# Shaping a nanobody against an AraC-type domain

A lone methionine lies among the strand residues of the site examined here, in the company of leucines, isoleucines and charged loops. The target was an AraC-type arabinose-binding/dimerisation domain-containing protein from Balneolales, and the binder was a 117-residue nanobody. All structures and binding outcomes were predicted by computer, and none was measured.

Target sequence: MAVRCEITYPSGDQFPERGILSETVHKNDHTALVVMHLAPGEELNEHTSKFPVWIQTMDGQGVLKTPTEEHEMRPGTWIFLNPSEEHAVYPSGDRILRFALVIMK

Starting nanobody: QVQLQESGGGLVQPGGSLRLSCAASGSVSSINMMGWYRQAPGKQRELVAAIIEDLGPYYADSVKGRFTISRDNAKNTVYLQMNSLKPEDTAVYYCTASLSGEAKLYWGQGTQVTVSS

The predicted pose of the binder on its target:
Amino acid sequence: MAVRCEITYPSGDQFPERGILSETVHKNDHTALVVMHLAPGEELNEHTSKFPVWIQTMDGQGVLKTPTEEHEMRPGTWIFLNPSEEHAVYPSGDRILRFALVIMK
Amino acid sequence: QVQLQESGGGLVQPGGSLRLSCAASGSVSSINMMGWYRQAPGKQRELVAAIIEDLGPYYADSVKGRFTISRDNAKNTVYLQMNSLKPEDTAVYYCTASLSGEAKLYWGQGTQVTVSS
Repeated sequence: MAVRCEITYPSGDQFPERGILSETVHKNDHTALVVMHLAPGEELNEHTSKFPVWIQTMDGQGVLKTPTEEHEMRPGTWIFLNPSEEHAVYPSGDRILRFALVIMK
Repeated sequence: QVQLQESGGGLVQPGGSLRLSCAASGSVSSINMMGWYRQAPGKQRELVAAIIEDLGPYYADSVKGRFTISRDNAKNTVYLQMNSLKPEDTAVYYCTASLSGEAKLYWGQGTQVTVSS
């Protein structure tokens, strides 16, 4: 198969009321497409990624922080992170924060 | 479907160490995240540590530098090494996992950790 077409749908019964969920949509030797689900109040404190990554906010709101920058995450926001760049993600408000990670290997 | 079985909980003095284990069975080749939550009496469940595929490990601020998460892929087992334990770490610890292509979090039954003098 030379072309991949993936569709991600909301799944109310599969969304955690609390916690963090990682949904791998597609993965191969060159890239991974992941959707993260952060319940309100769940934070991804300072961490790094092994690979460069694009982050696209799909739903909800939040903030991505680095040691030197702070960026609002709203549906449609795209943020690029270099490998080893320390960052944290904080959901805002009462809604789940959903964002896509495009990981480039 | 994935089933998760925790072990390694117990009673320990402040400053002591414990190592939690969680063995996964079922559709284990699809697991893209494993982690640990904890819940103390009367408190909300909180994420403690996670290994997310293709990303570095994650730790809550309250445990950074004291706890280490690791995964043995050959055994489909995740570990939480807990050092320098404090009474505030007393909780039921739950193993969790998510699978590729699912928006669902799987939970183990939990293991009690009690830190008391």

Numbering runs sequentially along each chain rather than by an antibody scheme, and every replacement was in the binder. The starting design could not be placed reliably on the target.

## 1. Tyr58 to Lys

Predicted binding moved neither up nor down after Tyr58 to Lys, in the binding loop CDR2. Neither version had a dependable pose to interpret, and the starting design was retained.

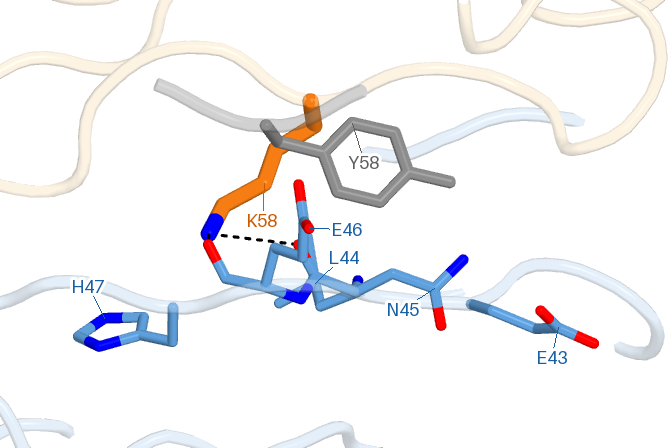
Tyr58 to Lys near target Glu43 to His47, with the old side chain gray, the new one orange and target residues blue. Only one of the repeated predictions is pictured each time, with dashes for its possible hydrogen bonds; the text follows the consensus of the predictions, so the two can differ.

## 2. Gly101 to Arg

Replacing Gly101 with Arg in CDR3 would probably leave binding unchanged. The modelled arginine formed a salt bridge with target Glu6, hydrogen-bonded to the backbone of target Ile7 and Val25, and rested against that valine. These plausible contacts brought no overall gain, and the replacement was dropped.

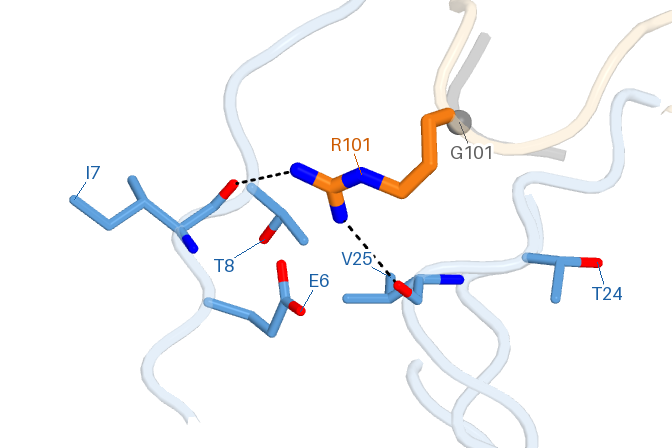
Gly101 to Arg near target Glu6, Ile7 and Val25.

## 3. Ile52 to Thr and Ser98 to Leu

Together, Ile52 to Thr in CDR2 and Ser98 to Leu in CDR3 reduced predicted binding relative to the starting design. No trustworthy pose explained the loss, and neither replacement could be singled out.

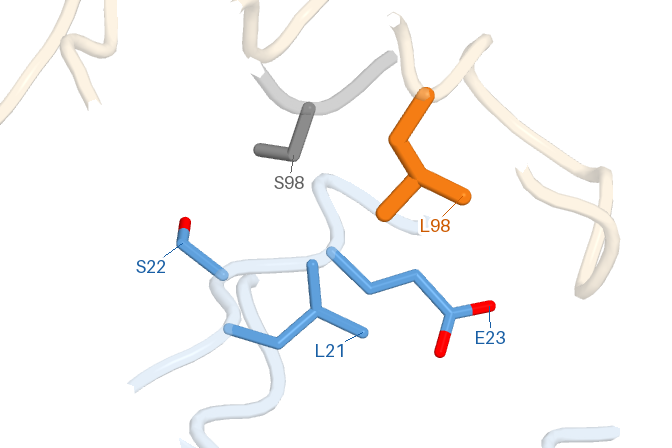
Ser98 to Leu near target Leu21, Ser22 and Glu23.

## 4. Ser98 to Trp

Ser98 to Trp seemed to hurt predicted binding. A bulky ring may have been hard to fit in this part of CDR3, but the placement was too uncertain to tell.

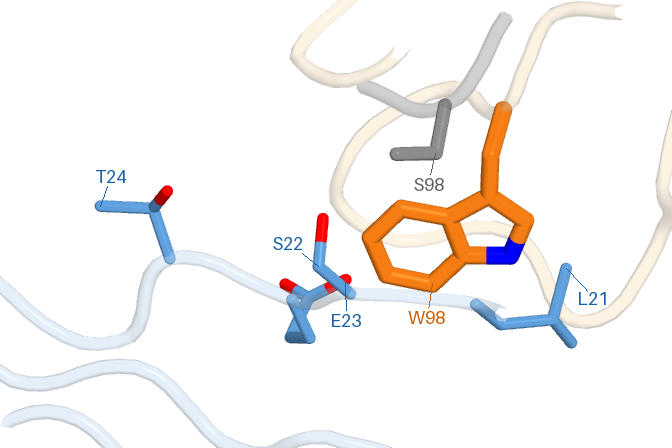
Ser98 to Trp beside target Leu21 to Thr24.

## 5. Glu53 to Arg and Tyr59 to Arg

The design with Glu53 to Arg and Tyr59 to Arg was expected to bind more weakly than the start. CDR2 became considerably more positive, though no reliable contacts tied that to the loss. The start remained the best design so far.

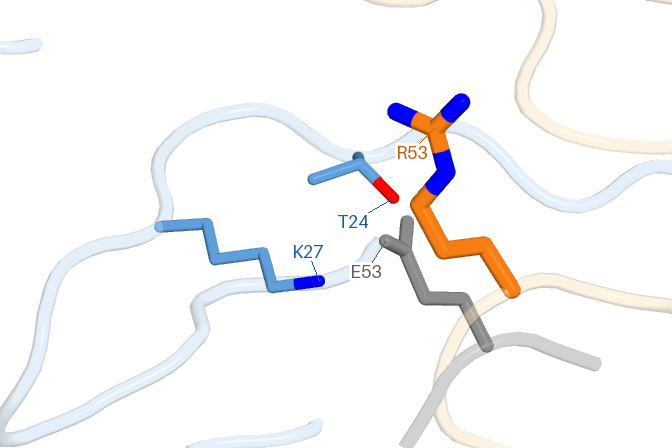
Glu53 to Arg near target Thr24 and Lys27.

## 6. Tyr58 to Phe and Lys104 to Ser

Modelled binding held about level after Tyr58 to Phe and Lys104 to Ser. Removing a hydroxyl from CDR2 and a charge from CDR3 left the pose unresolved, and neither replacement was kept.

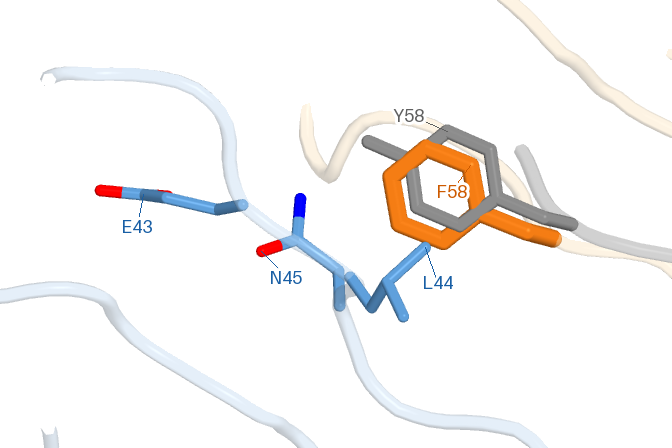
Tyr58 to Phe near target Glu43, Leu44 and Asn45.

## 7. Asp54 to Glu

Asp54 to Glu, in CDR2, was predicted to improve binding greatly. The nanobody now took a well-defined pose, with Glu54 lying against target Val34 and Ala32 and forming a salt bridge with target Lys105. Glutamate carries the same charge as aspartate on a chain one methylene longer, which may have let it cross the nonpolar patch and reach the lysine. This became the best design so far.

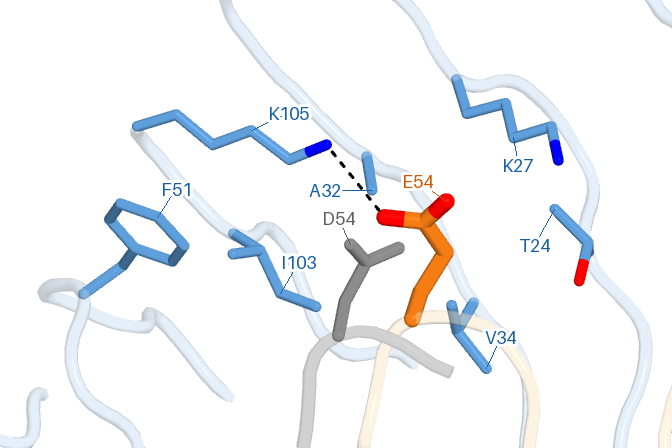
Asp54 to Glu near target Ala32, Val34 and Lys105.

## 8. Leu55 to Lys

The computed effect of Leu55 to Lys was a large loss against the Glu54 design. This CDR2 leucine had leaned on target Met36, the site's methionine, whereas with lysine the pose became uncertain again. A charge was probably costly on so hydrophobic a surface, and leucine stayed.

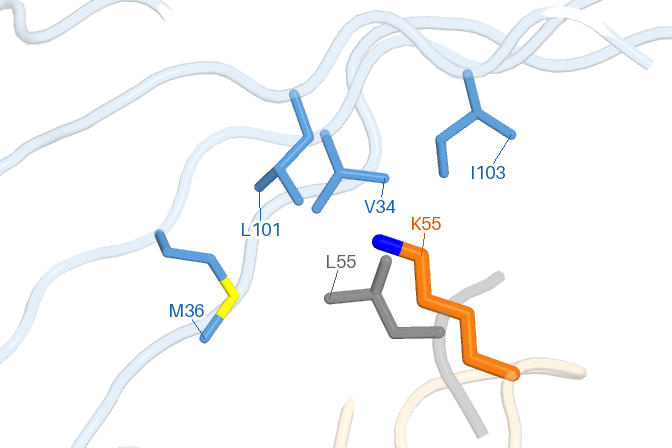
Leu55 to Lys, laid onto the earlier design's pose, near target Val34, Met36, Leu101 and Ile103.

## 9. Tyr58 to Lys and Leu105 to Arg

Tyr58 to Lys with Leu105 to Arg appeared to weaken predicted binding. Lys58 still touched target Leu44 but lost tyrosine's packing and hydrogen bond with target His47. In CDR3, Arg105 exchanged leucine's contact with target Leu21 for a hydrogen bond to the backbone of target Ile20. Either loss might have outweighed a new contact between binder Leu55 and target Leu101. Both replacements were discarded.

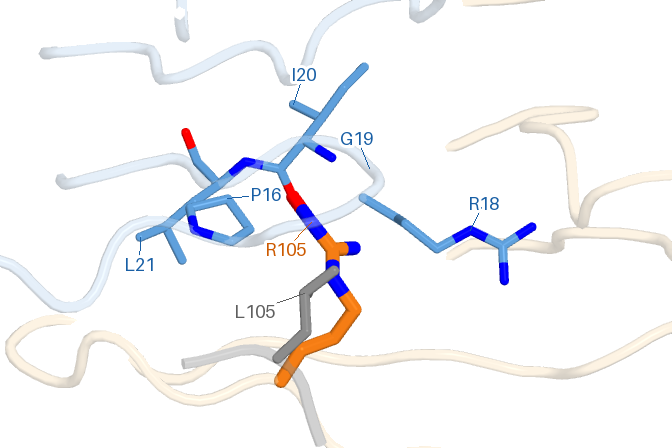
Leu105 to Arg near target Arg18, Ile20 and Leu21.

## 10. Tyr58 to Asn and Ala103 to Val

With Tyr58 to Asn and Ala103 to Val, the nanobody was expected to bind more tightly than the best design so far. Asn58 gave up target His47, kept target Leu44, added target Ile20 and hydrogen-bonded to the backbone of target Glu43 and Asn45. A short amide suits such exposed loop backbone.

In CDR3, Val103 retained alanine's contact with target Phe15 and also reached target Leu21. Binder Met33, Glu54 and Leu55 gained packing as well. Both replacements were carried forward, although their contributions could not be separated.

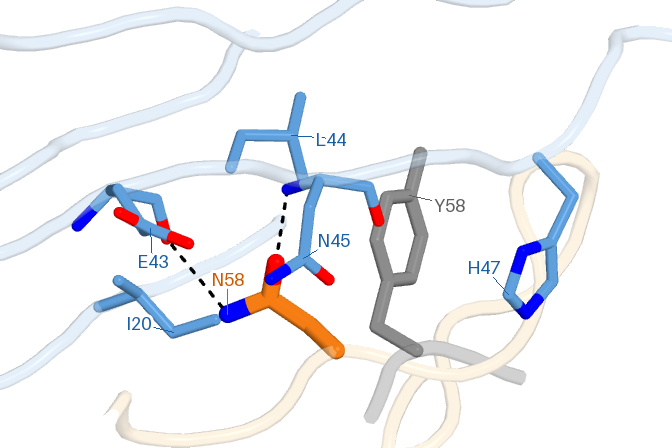
Tyr58 to Asn near target Ile20, Glu43, Leu44, Asn45 and His47.

## 11. Ser98 to Arg and Gly101 to Tyr

Predicted binding fell steeply after Ser98 to Arg and Gly101 to Tyr. Arg98 preserved serine's hydrogen bond to the backbone of target Ser22 and added packing against target Leu21, while Tyr101, like glycine, only grazed the target. However, binder Val103 lost target Leu21, and binder Met33 and Glu54 each lost a contact. The larger side chains may have displaced their neighbours, and neither was kept.

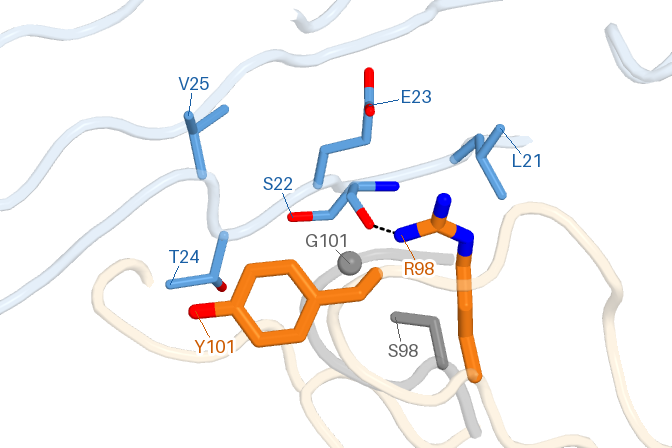
Ser98 to Arg and Gly101 to Tyr along target Leu21 to Val25.

## 12. Leu55 to Phe and Leu105 to Arg

Leu55 to Phe with Leu105 to Arg was predicted to compromise binding severely. Leu55 had nestled among target Met36, Leu44, Glu46 and Leu101, and Leu105 against target Leu21, but the new design had no dependable pose and was dropped. An oversized ring, a misplaced charge or both could have been responsible.

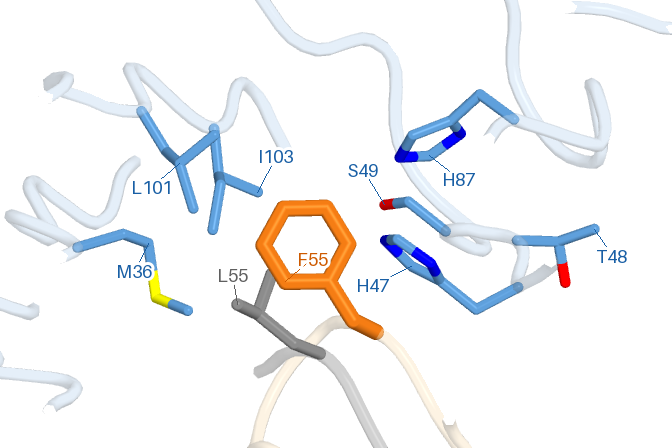
Leu55 to Phe near target Met36, His47 and Leu101.

## 13. Gly101 to Glu

Gly101 to Glu gave computed binding comparable to the best design so far. Glycine had only brushed target Thr24, and glutamate found no lasting partner, which suggested an exposed, tolerant position. Contacts shifted elsewhere without net benefit, so glycine stayed.

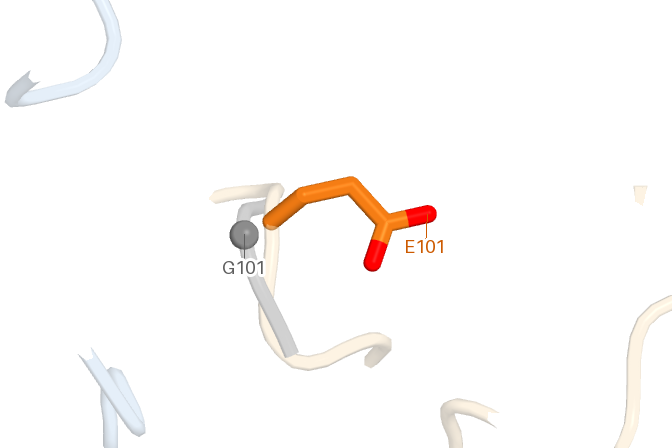
Gly101 to Glu, with no target residue near enough to draw.

## 14. Glu54 to Pro

Glu54 to Pro seemed to damage predicted binding badly. Proline kept the contact with target Ile103 but lost target Ala32, Val34 and the Lys105 salt bridge, while binder Met33 and Leu47 slipped off target Ile20. Taken with the aspartate result, this suggested that both reach and charge mattered, though proline may also have distorted the loop. Glutamate was retained.

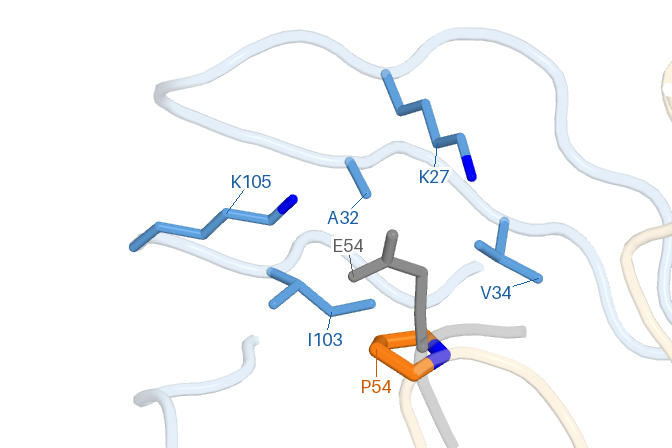
Glu54 to Pro near target Ala32, Val34, Ile103 and Lys105.

## 15. Asn58 to Pro

The Asn58 to Pro design was expected to bind far more weakly than the best design so far. Proline touched target Leu44 and Asn45, but the hydrogen bonds to the target loop vanished, as did binder Gln44's hold on target Arg18. Proline cannot donate a hydrogen bond and constrains its own backbone, either of which could explain the loss. Asparagine stayed.

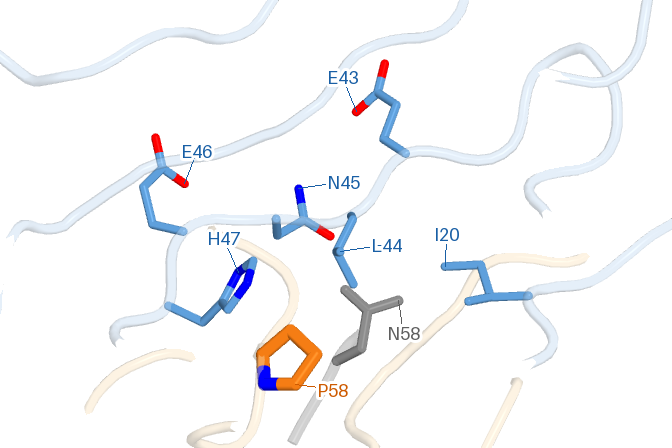
Asn58 to Pro near target Ile20, Glu43, Leu44 and Asn45.

## 16. Leu55 to Ile

Modelled binding moved upward after Leu55 to Ile. Isoleucine kept target Met36, Leu44 and Leu101, and touched target His47 in place of Glu46. Binder Gly101 gained a backbone hydrogen bond with target Thr24, although binder Glu53 and Glu54 lost some contacts. With size and hydrophobicity nearly unchanged, the different branching probably fitted better. The replacement was carried forward.

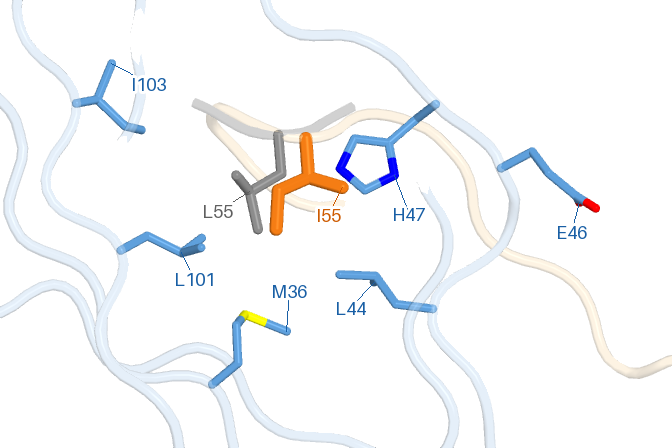
Leu55 to Ile near target Met36, Leu44, His47 and Leu101.

## 17. Leu105 to Met

Leu105 to Met was predicted to leave binding essentially untouched. Both side chains lay against target Leu21, so either hydrophobic chain apparently served. Leucine was kept.

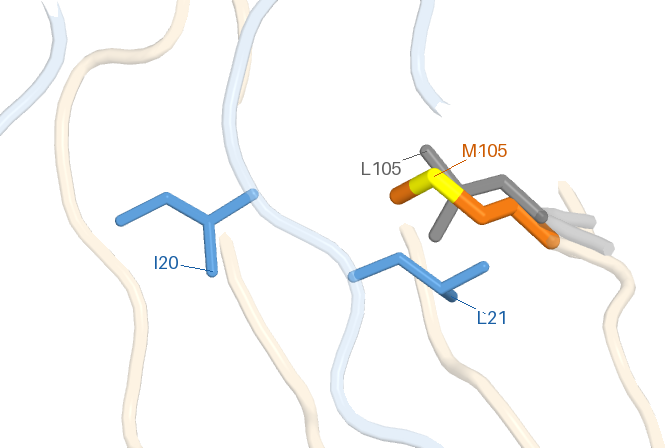
Leu105 to Met near target Ile20 and Leu21.

## The best design overall

Design 16 was the best, with predicted binding far better than the start and a confidently modelled interface. It carried Asp54 to Glu, Leu55 to Ile, Tyr58 to Asn and Ala103 to Val.

Final sequence: QVQLQESGGGLVQPGGSLRLSCAASGSVSSINMMGWYRQAPGKQRELVAAIIEEIGPNYADSVKGRFTISRDNAKNTVYLQMNSLKPEDTAVYYCTASLSGEVKLYWGQGTQVTVSS

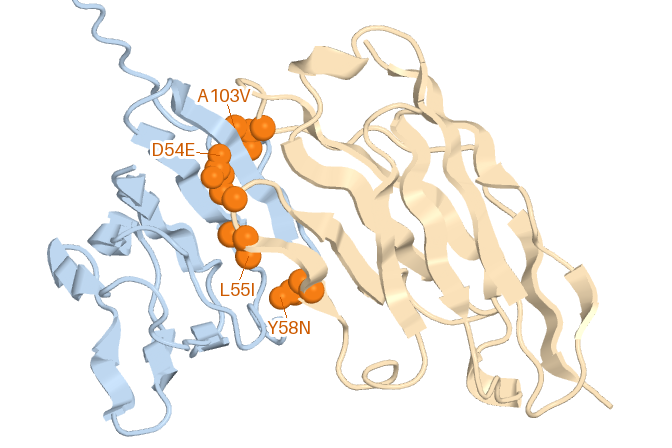
The whole final complex, with the target pale blue, the binder pale orange and side chains that differ from the start as orange spheres.

## What this target wants from a binder

The predictions favored an interface built around CDR2. Position 54 did best with glutamate reaching target Lys105, and position 55 with a branched aliphatic chain against target Met36, Leu44 and Leu101. At 58, they favored an asparagine bonded to the backbone of target Glu43 and Asn45, though its gain was seen only alongside Val103.

In CDR3, modest hydrophobic side chains at 103 and 105 covered target Phe15 and Leu21, while charged replacements at 101 added nothing. Binder Asn32, Met33 and framework Tyr37, Gln44 and Leu47 lined the target stretch from Arg18 to Thr24, but were never varied.

The predictions argued against lysine at 55, proline at 54 or 58, and bulk at 98. Phenylalanine at 55 and arginine at 105 were also suspect, though each was tried only in combination.